An antibody Fv against a glycosyltransferase family A protein

The target was a glycosyltransferase family A protein from Caldisphaera lagunensis, possibly a single domain of it: MNNQFISVIVTAHNRKKYLPYALQSLEKQTLDKDKFEVIVVKNFEDQLSDKIIERNNWKNIVTEENNTLGEKLSLGIDESKGDIITFLEDDTYKPERLMYIYKSFQKIKT

The starting Fv, numbered sequentially along each chain, was: VH: QVQLQESGPGLVKPSETLSLTCTVSGGELGAMRIYWTWIRQSPGKGLEWIGHIRSSFSTYYNPSLKSRLTISIDTSKTQFSLKLSSVTAADTAIYYCVRFSKRSTEDIWGQGTMVTVSS VL: DIQMTQSPSSLSASVGDRVTITCQASQDTNSFLNWYQQKPGKAPKLLIYDAKKLQTGVPSRFSGSGSGTDFTFTISSLQPEDIATYFCQHHWFTPTAFGGGTKVEIK

Structure prediction before any mutation:
Amino acid sequence: MNNQFISVIVTAHNRKKYLPYALQSLEKQTLDKDKFEVIVVKNFEDQLSDKIIERNNWKNIVTEENNTLGEKLSLGIDESKGDIITFLEDDTYKPERLMYIYKSFQKIKT
Amino acid sequence: QVQLQESGPGLVKPSETLSLTCTVSGGELGAMRIYWTWIRQSPGKGLEWIGHIRSSFSTYYNPSLKSRLTISIDTSKTQFSLKLSSVTAADTAIYYCVRFSKRSTEDIWGQGTMVTVSS
Amino acid sequence: DIQMTQSPSSLSASVGDRVTITCQASQDTNSFLNWYQQKPGKAPKLLIYDAKKLQTGVPSRFSGSGSGTDFTFTISSLQPEDIATYFCQHHWFTPTAFGGGTKVEIK
């Protein structure tokens, strides 16, 4: 694949507490911002998370309260542009995580 | 090599329903991250996005056309279609079916078909 | 929805001239912006994708630049076969949208 692009699909279900930390960990990634996108799929509104999403020009998908995990994943994947799709829920990425993924897929191409 | 071909009547009477079919050859309609799209272009005007359907049957329509518009997909025939009811002369245009993907280099346009709305 | 504003709506230039067309998006497109060429009676043909990447088989006299909301398409030396209408398109959010087009003519 030429010009690897990463989509990070962040799912959140009823647990507002962890989402801002997950998003902040994505803001701290060492990979250039033009190499990845973030798509947040959550079944709730959250002002703090929405501000983080907006300032980064990330995608914000809000679903019905009873939406399943599978439905969230499908919506996120459908809106994604990445050659590589990775997932994040209730966790954080170390700053080098996306760079590591990016470099790993460059080696497969060669 | 996926190819798209529009088919349908080139002439439609006012107040009737415009009905077009896009036949997709060399590929499947079930792929994720594909938008099966209709676009039209009136003489001397730019390109107007009409709407799209995805393999999940999820549709999204141009608000200005939404009340008259149906887009559907038939995976068994490898076709997707457009129905626009209550047409007027303003609906006279070249109609394109387009396979939009998340990678622009993989987008595929049909050749276009002229539809004239006239008595 | 993202609106695309393209200018000029038309221009005339001589063979060999540098031609510049601009496109402005109502919000950040994350550089997912394309440029198309359309000749009469034909479907649009992709020339530039993701703001500045040249599609395979497209002559190097065509180029794109810009980021965020402001984008530029350039023909470095206009050729007779470049008579066409040119459109920008974003494909960042769904739905996609097109600029109003620029008719390019030879003097």

All structures and binding effects described here were computed, not measured.

Round 1 made light F32V in CDR-L1, where Phe32 packed against the target's Phe5 and Lys81. The modelled interface deteriorated sharply, and the Fv could no longer be placed reliably. Valine probably lacked the reach and flat face to cover both an aromatic ring and a lysine's hydrocarbon stem.

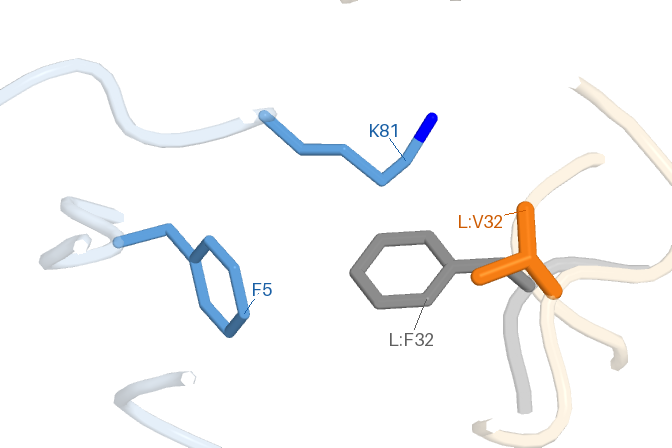
Light F32V laid onto the earlier pose near target Phe5 and Lys81, with the old side chain gray, the new one orange and target residues blue. In every panel, a dashed line is a polar contact in that particular model; some don't hold up in repeat predictions, and the text doesn't count them.

Round 2 combined heavy R33A and Y35H in CDR-H1. Arg33 lay against the target's helical Ile77 and Asp78 and hydrogen-bonded to Ser80 and Gly82 in the following loop, while Tyr35 bonded to the Asp78 backbone. The predicted effect was strongly negative. No dependable pose emerged, and either shortened side chain could have been responsible.

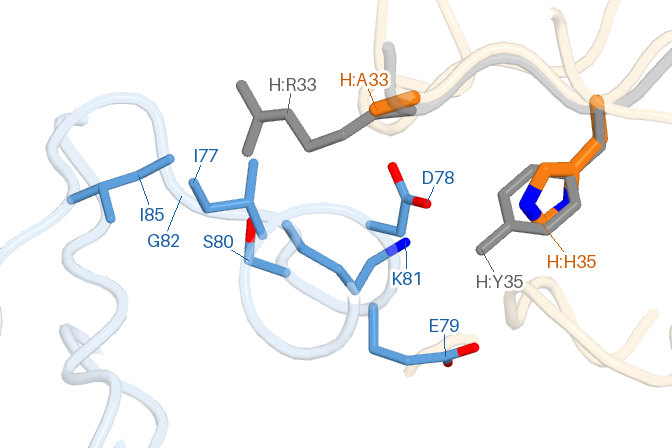
Heavy R33A and Y35H laid onto the earlier pose beside target Ile77 through Gly82.

Round 3 paired light D28Y with light F32L. The backbone of Asp28 bonded to target Asn57, and Phe32 covered target Phe5 and Lys81. By the model, this variant was far less likely to bind, and its placement was uncertain. Leucine may have been a poor substitute for the ring, though the bulky tyrosine could also have contributed.

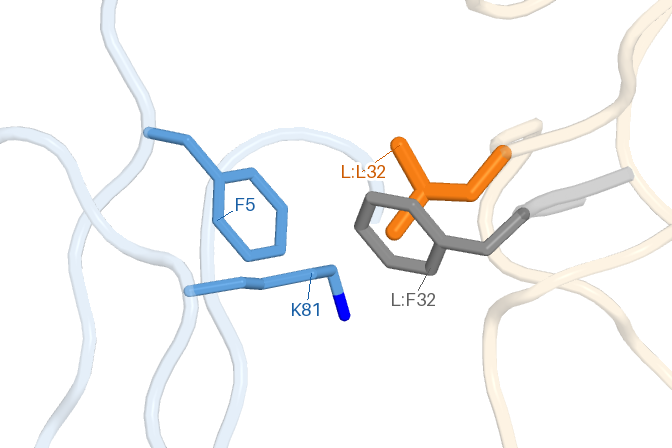
Light F32L with target Phe5 and Lys81.

In round 4, light F32P replaced that same ring over target Phe5 and Lys81. The modelled interaction became much weaker, with no settled binding mode. Proline removes the aromatic surface and constrains the backbone, and both could have mattered.

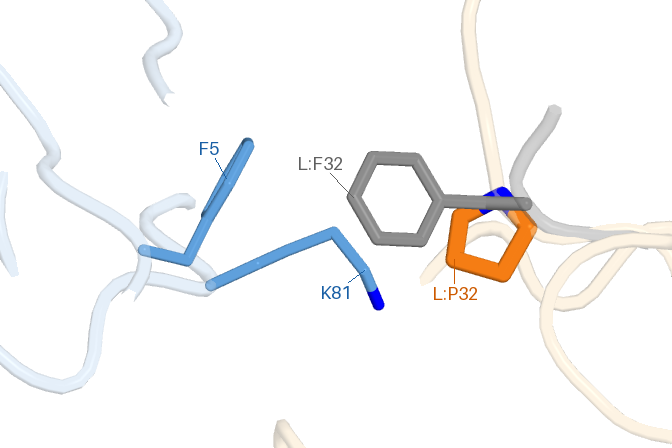
Light F32P laid onto the earlier pose near target Phe5 and Lys81.

Round 5 introduced heavy R103K in CDR-H3 and light W92F in CDR-L3. Arg103 formed a salt bridge with target Asp83; Trp92 rested on target Glu37, Lys59 and Lys81 and made a backbone hydrogen bond to Lys59. The modelled interface deteriorated badly, leaving no trustworthy pose. Keeping the charge and aromatic character was apparently insufficient, although the two mutations could not be judged separately.

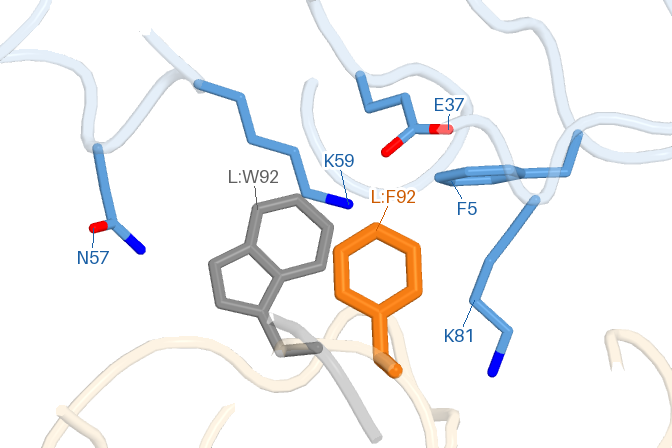
Light W92F with target Phe5, Glu37, Asn57, Lys59 and Lys81.

Round 6 changed only the arginine paired with target Asp83, through heavy R103F. The predicted effect was large and negative, and the pose was again unresolved. A phenyl ring offers a carboxylate neither charge nor hydrogen bonds, so losing the salt bridge was a plausible cause.

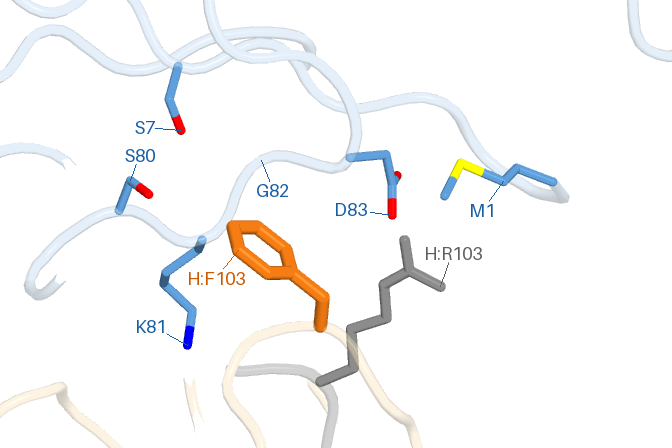
Heavy R103F laid onto the earlier pose near target Ser80 through Asp83.

Round 7 made heavy R33V, replacing the arginine that spanned target Ile77, Asp78, Ser80 and Gly82. Binding became much less likely, by the model, and no convincing arrangement was found. This position seemed to need a long side chain with a hydrogen-bonding tip.

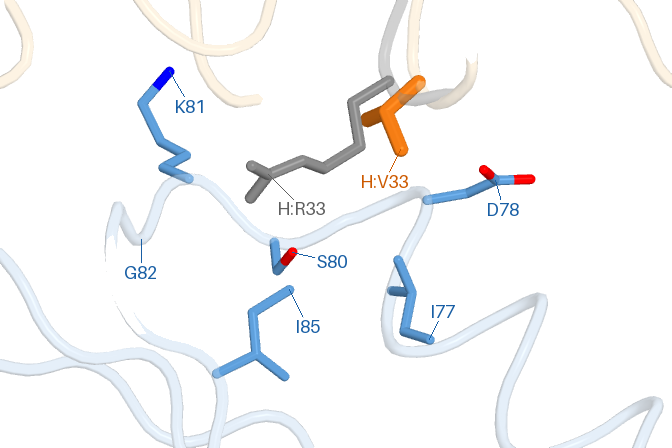
Heavy R33V laid onto the earlier pose near target Ile77, Asp78, Ser80 and Gly82.

Round 8 joined heavy Y35K to light H91L in CDR-L3. Tyr35 bonded to the backbone of target Asp78, and His91 to target Lys81 through both backbone and side chain. The modelled interaction got weaker, and the starting design remained the current lead. The pose was too uncertain to interpret, though leucine could not have kept the histidine's side-chain bond.

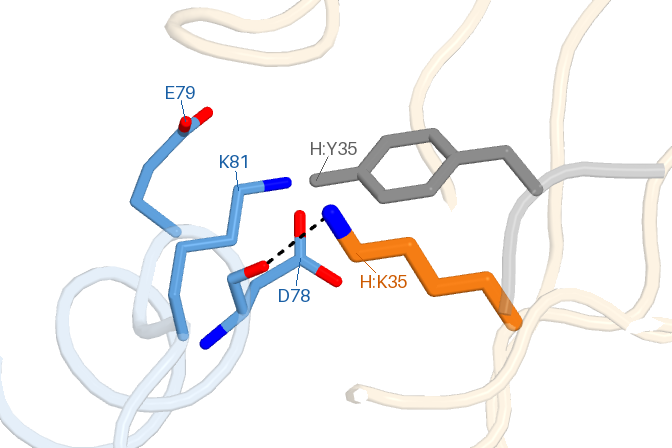
Heavy Y35K with target Asp78, Glu79 and Lys81.

Round 9 made light S31R at a CDR-L1 serine with no consistent target contact. The modelled interface improved greatly, and this variant became the current lead. Arg31 hydrogen-bonded to the backbone of the target's helical Asp34, probably adding an anchor beyond serine's reach. Elsewhere, heavy Tyr35 and Arg54 gained packing on target Asp78, and light Phe93 on target Ile61, while heavy Arg54 lost its salt bridge to target Glu79. The benefit may therefore have extended beyond the new bond.

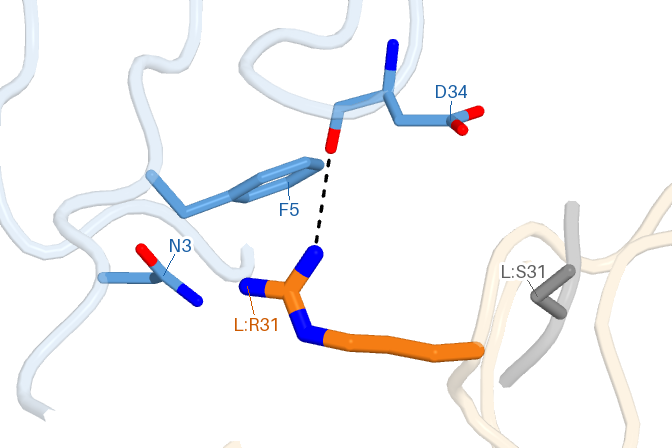
Light S31R with target Asn3, Phe5 and Asp34.

Round 10 added heavy R33I to the current lead, in which Arg33 hydrogen-bonded to target Asp78, Ser80 and Gly82. The predicted effect was negative. Ile33 only grazed target Ile77 and Asp78, and new bonds from heavy Lys102 to target Ile77 and Ser80 apparently did not compensate. As with valine, a branched hydrocarbon seemed unable to replace arginine's polar reach.

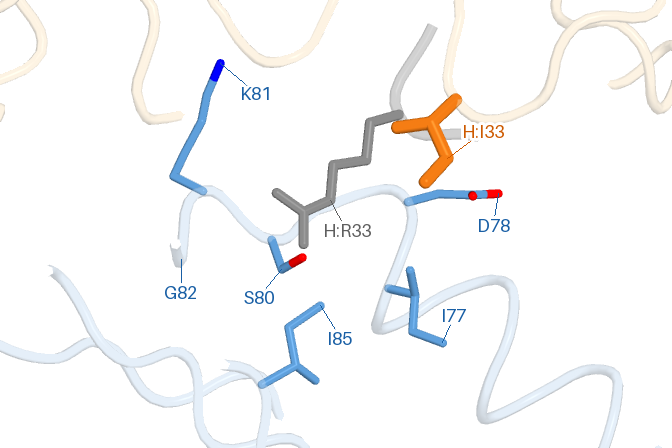
Heavy R33I with target Ile77, Asp78, Ser80, Gly82 and Ile85.

Round 11 made light F93S in CDR-L3, where the ring packed on target Lys59, Ile61 and Glu79. The modelled interaction was essentially unchanged, and the current lead was kept. Ser93 made only glancing contact with Lys59 and Glu79, while heavy Lys102 gained a salt bridge to target Asp83 and moved clear of the like-charged target Lys59. Either the ring contributed little or these adjustments offset its loss.

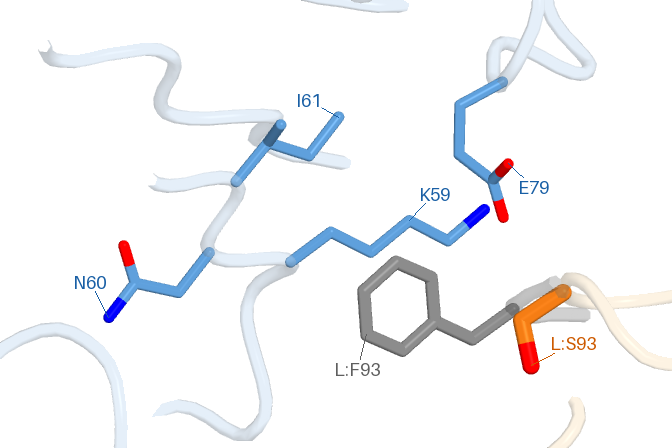
Light F93S with target Lys59, Asn60, Ile61 and Glu79.

Round 12 combined light D28N and N30G in CDR-L1. Asp28 packed on target Asn57 and bonded to it through its own backbone, and Asn30 bonded to the backbone of target Asp34. The variant was less likely to bind, by the model. Asn28 merely brushed Asn57 and Gly30 had no lasting contact, suggesting that this loop had loosened its hold through one mutation or both.

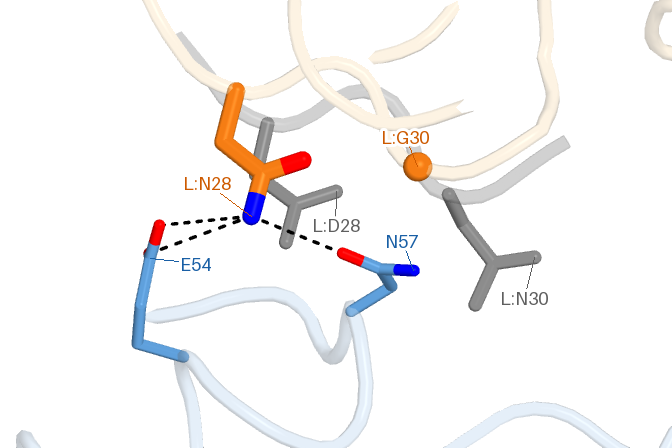
Light D28N and N30G near target Glu54 and Asn57, with the old binder laid onto the new pose.

Round 13 brought together light F32Y and T94F. Phe32 sat on target Phe5 and Lys81, while Thr94 in CDR-L3 hydrogen-bonded to target Glu79 through backbone and side chain. The modelled interface deteriorated. Tyr32 stayed on Lys81 and gained a bond to target Glu37 but left Phe5, and Phe94 made no stable contact. Losing either the Phe5 packing or the Glu79 bonds could have explained the result.

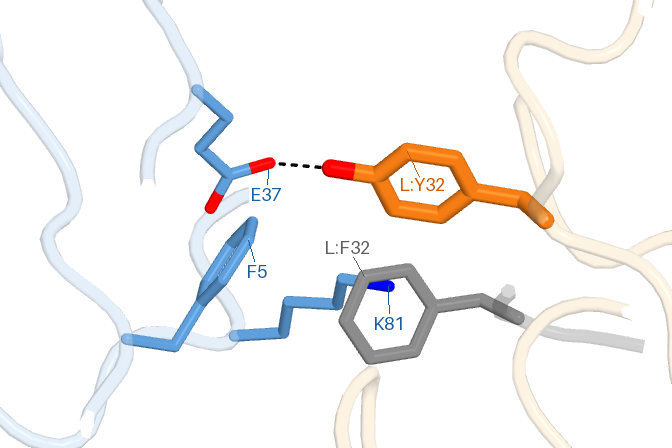
Light F32Y with target Phe5, Glu37 and Lys81.

Round 14 made light D28H alone, at the aspartate that packed and bonded against target Asn57. The modelled interaction grew far weaker. His28 still packed on Asn57 and hydrogen-bonded to it, so the local contacts did not explain the size of the drop. Farther away, heavy Arg33 and Tyr35 lost contacts with target Asp78, and heavy Arg103 lost its bond to target Gly82.

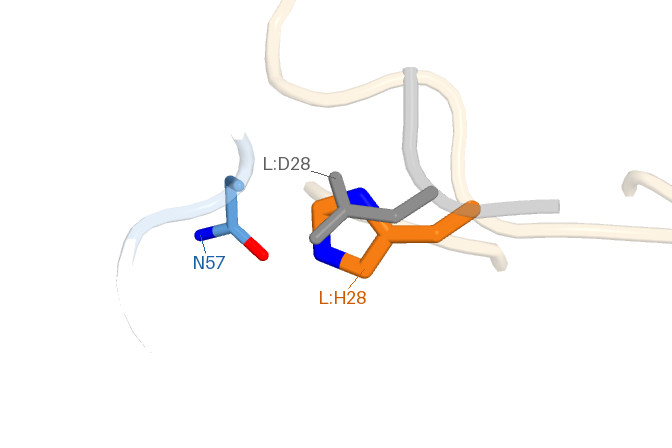
Light D28H beside target Asn57, with the old binder laid onto the new pose.

Round 15 paired heavy K102R in CDR-H3 with light H91D. Lys102 packed on target Glu79 and Lys81, formed a salt bridge with the former and a backbone bond with the latter, and lay near the like-charged target Lys59. His91 hydrogen-bonded to Lys81. The predicted effect was positive, and both mutations joined light S31R in the current lead. Asp91 formed a salt bridge with Lys81. Arg102 kept the lysine's favorable contacts and added a bond to the Glu79 backbone, though its charge now lay near Lys81 instead of Lys59. Better charge pairing and the extra bond were both plausible reasons, but neither mutation was tested alone.

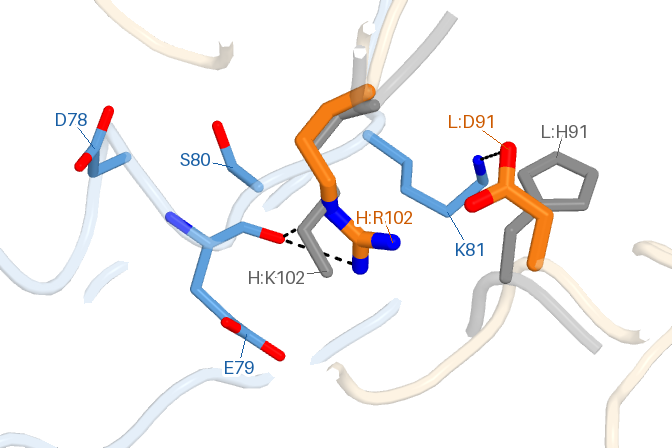
Heavy K102R and light H91D with target Asp78 through Lys81.

Round 16 made heavy R33A and R102K. Arg33 bonded to target Asp78, Ser80 and Gly82 and packed on Asp78 and Ile85, while Arg102 engaged target Glu79 and Lys81. The modelled interaction weakened. The pose shifted, Ala33 fell out of contact, Lys102 bonded only to the target's Ser80 backbone, and heavy Arg103 lost its salt bridge to target Asp83. The earlier single mutations made Arg33 a likely part of the cause, leaving the role of position 102 open.

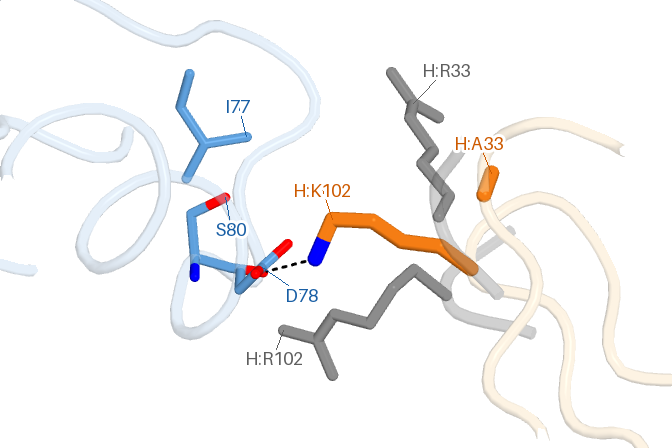
Heavy R102K and R33A near target Ile77, Asp78 and Ser80, with the old binder laid onto the new pose.

Round 17 combined heavy R54Y in CDR-H2 with heavy R103P. Arg54 formed salt bridges with target Asp78 and Glu79 and bonded to the Asp78 backbone; Arg103 paired with target Asp83 and bonded to the Gly82 backbone. By the model, binding became less likely. Tyr54 and Pro103 merely packed on Asp78 and Asp83, respectively, which suggested that shape contact could not replace charge pairing across this acidic surface.

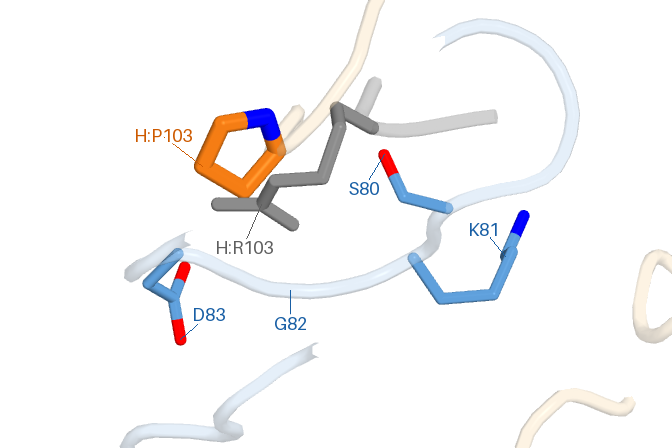
Heavy R103P with target Ser80 through Asp83.

The best design overall came from round 15 and carried light S31R, light H91D and heavy K102R. It was far more likely to bind than the start, by the model, although confidence in its predicted interface was only moderate.

Its sequence was: VH: QVQLQESGPGLVKPSETLSLTCTVSGGELGAMRIYWTWIRQSPGKGLEWIGHIRSSFSTYYNPSLKSRLTISIDTSKTQFSLKLSSVTAADTAIYYCVRFSRRSTEDIWGQGTMVTVSS VL: DIQMTQSPSSLSASVGDRVTITCQASQDTNRFLNWYQQKPGKAPKLLIYDAKKLQTGVPSRFSGSGSGTDFTFTISSLQPEDIATYFCQHDWFTPTAFGGGTKVEIK

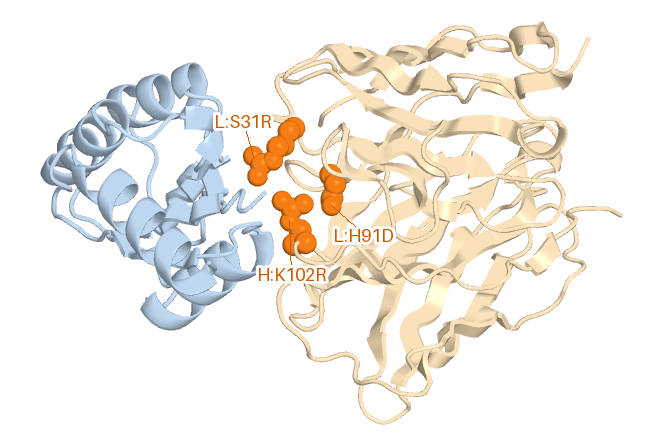
The whole final complex, with the target pale blue, the binder pale orange and side chains differing from the start as orange spheres.

The predictions favored a binder that met the target's helix end and loop, from Ile77 to Asp83, with long, positive, hydrogen-bonding side chains. Heavy Arg33 reached Ser80 and Gly82, Arg54 and Arg102 met the acidic Asp78 and Glu79 patch, and Arg103 paired with Asp83. Single mutations supported Arg33 and Arg103 most directly. The target's Lys81 was suited by an acidic partner at light 91, on evidence from a paired change, and by light Phe32 and Trp92, which also covered target Phe5.

At the edges, the model favored light Arg31 reaching the target's Asp34 backbone, light Asp28 beside target Asn57, and a small polar residue, light Thr94, at target Glu79. Light 93 tolerated serine. The predictions argued against hydrophobic replacements for the heavy-chain arginines, nonaromatic residues at light 32, and rings at light 28.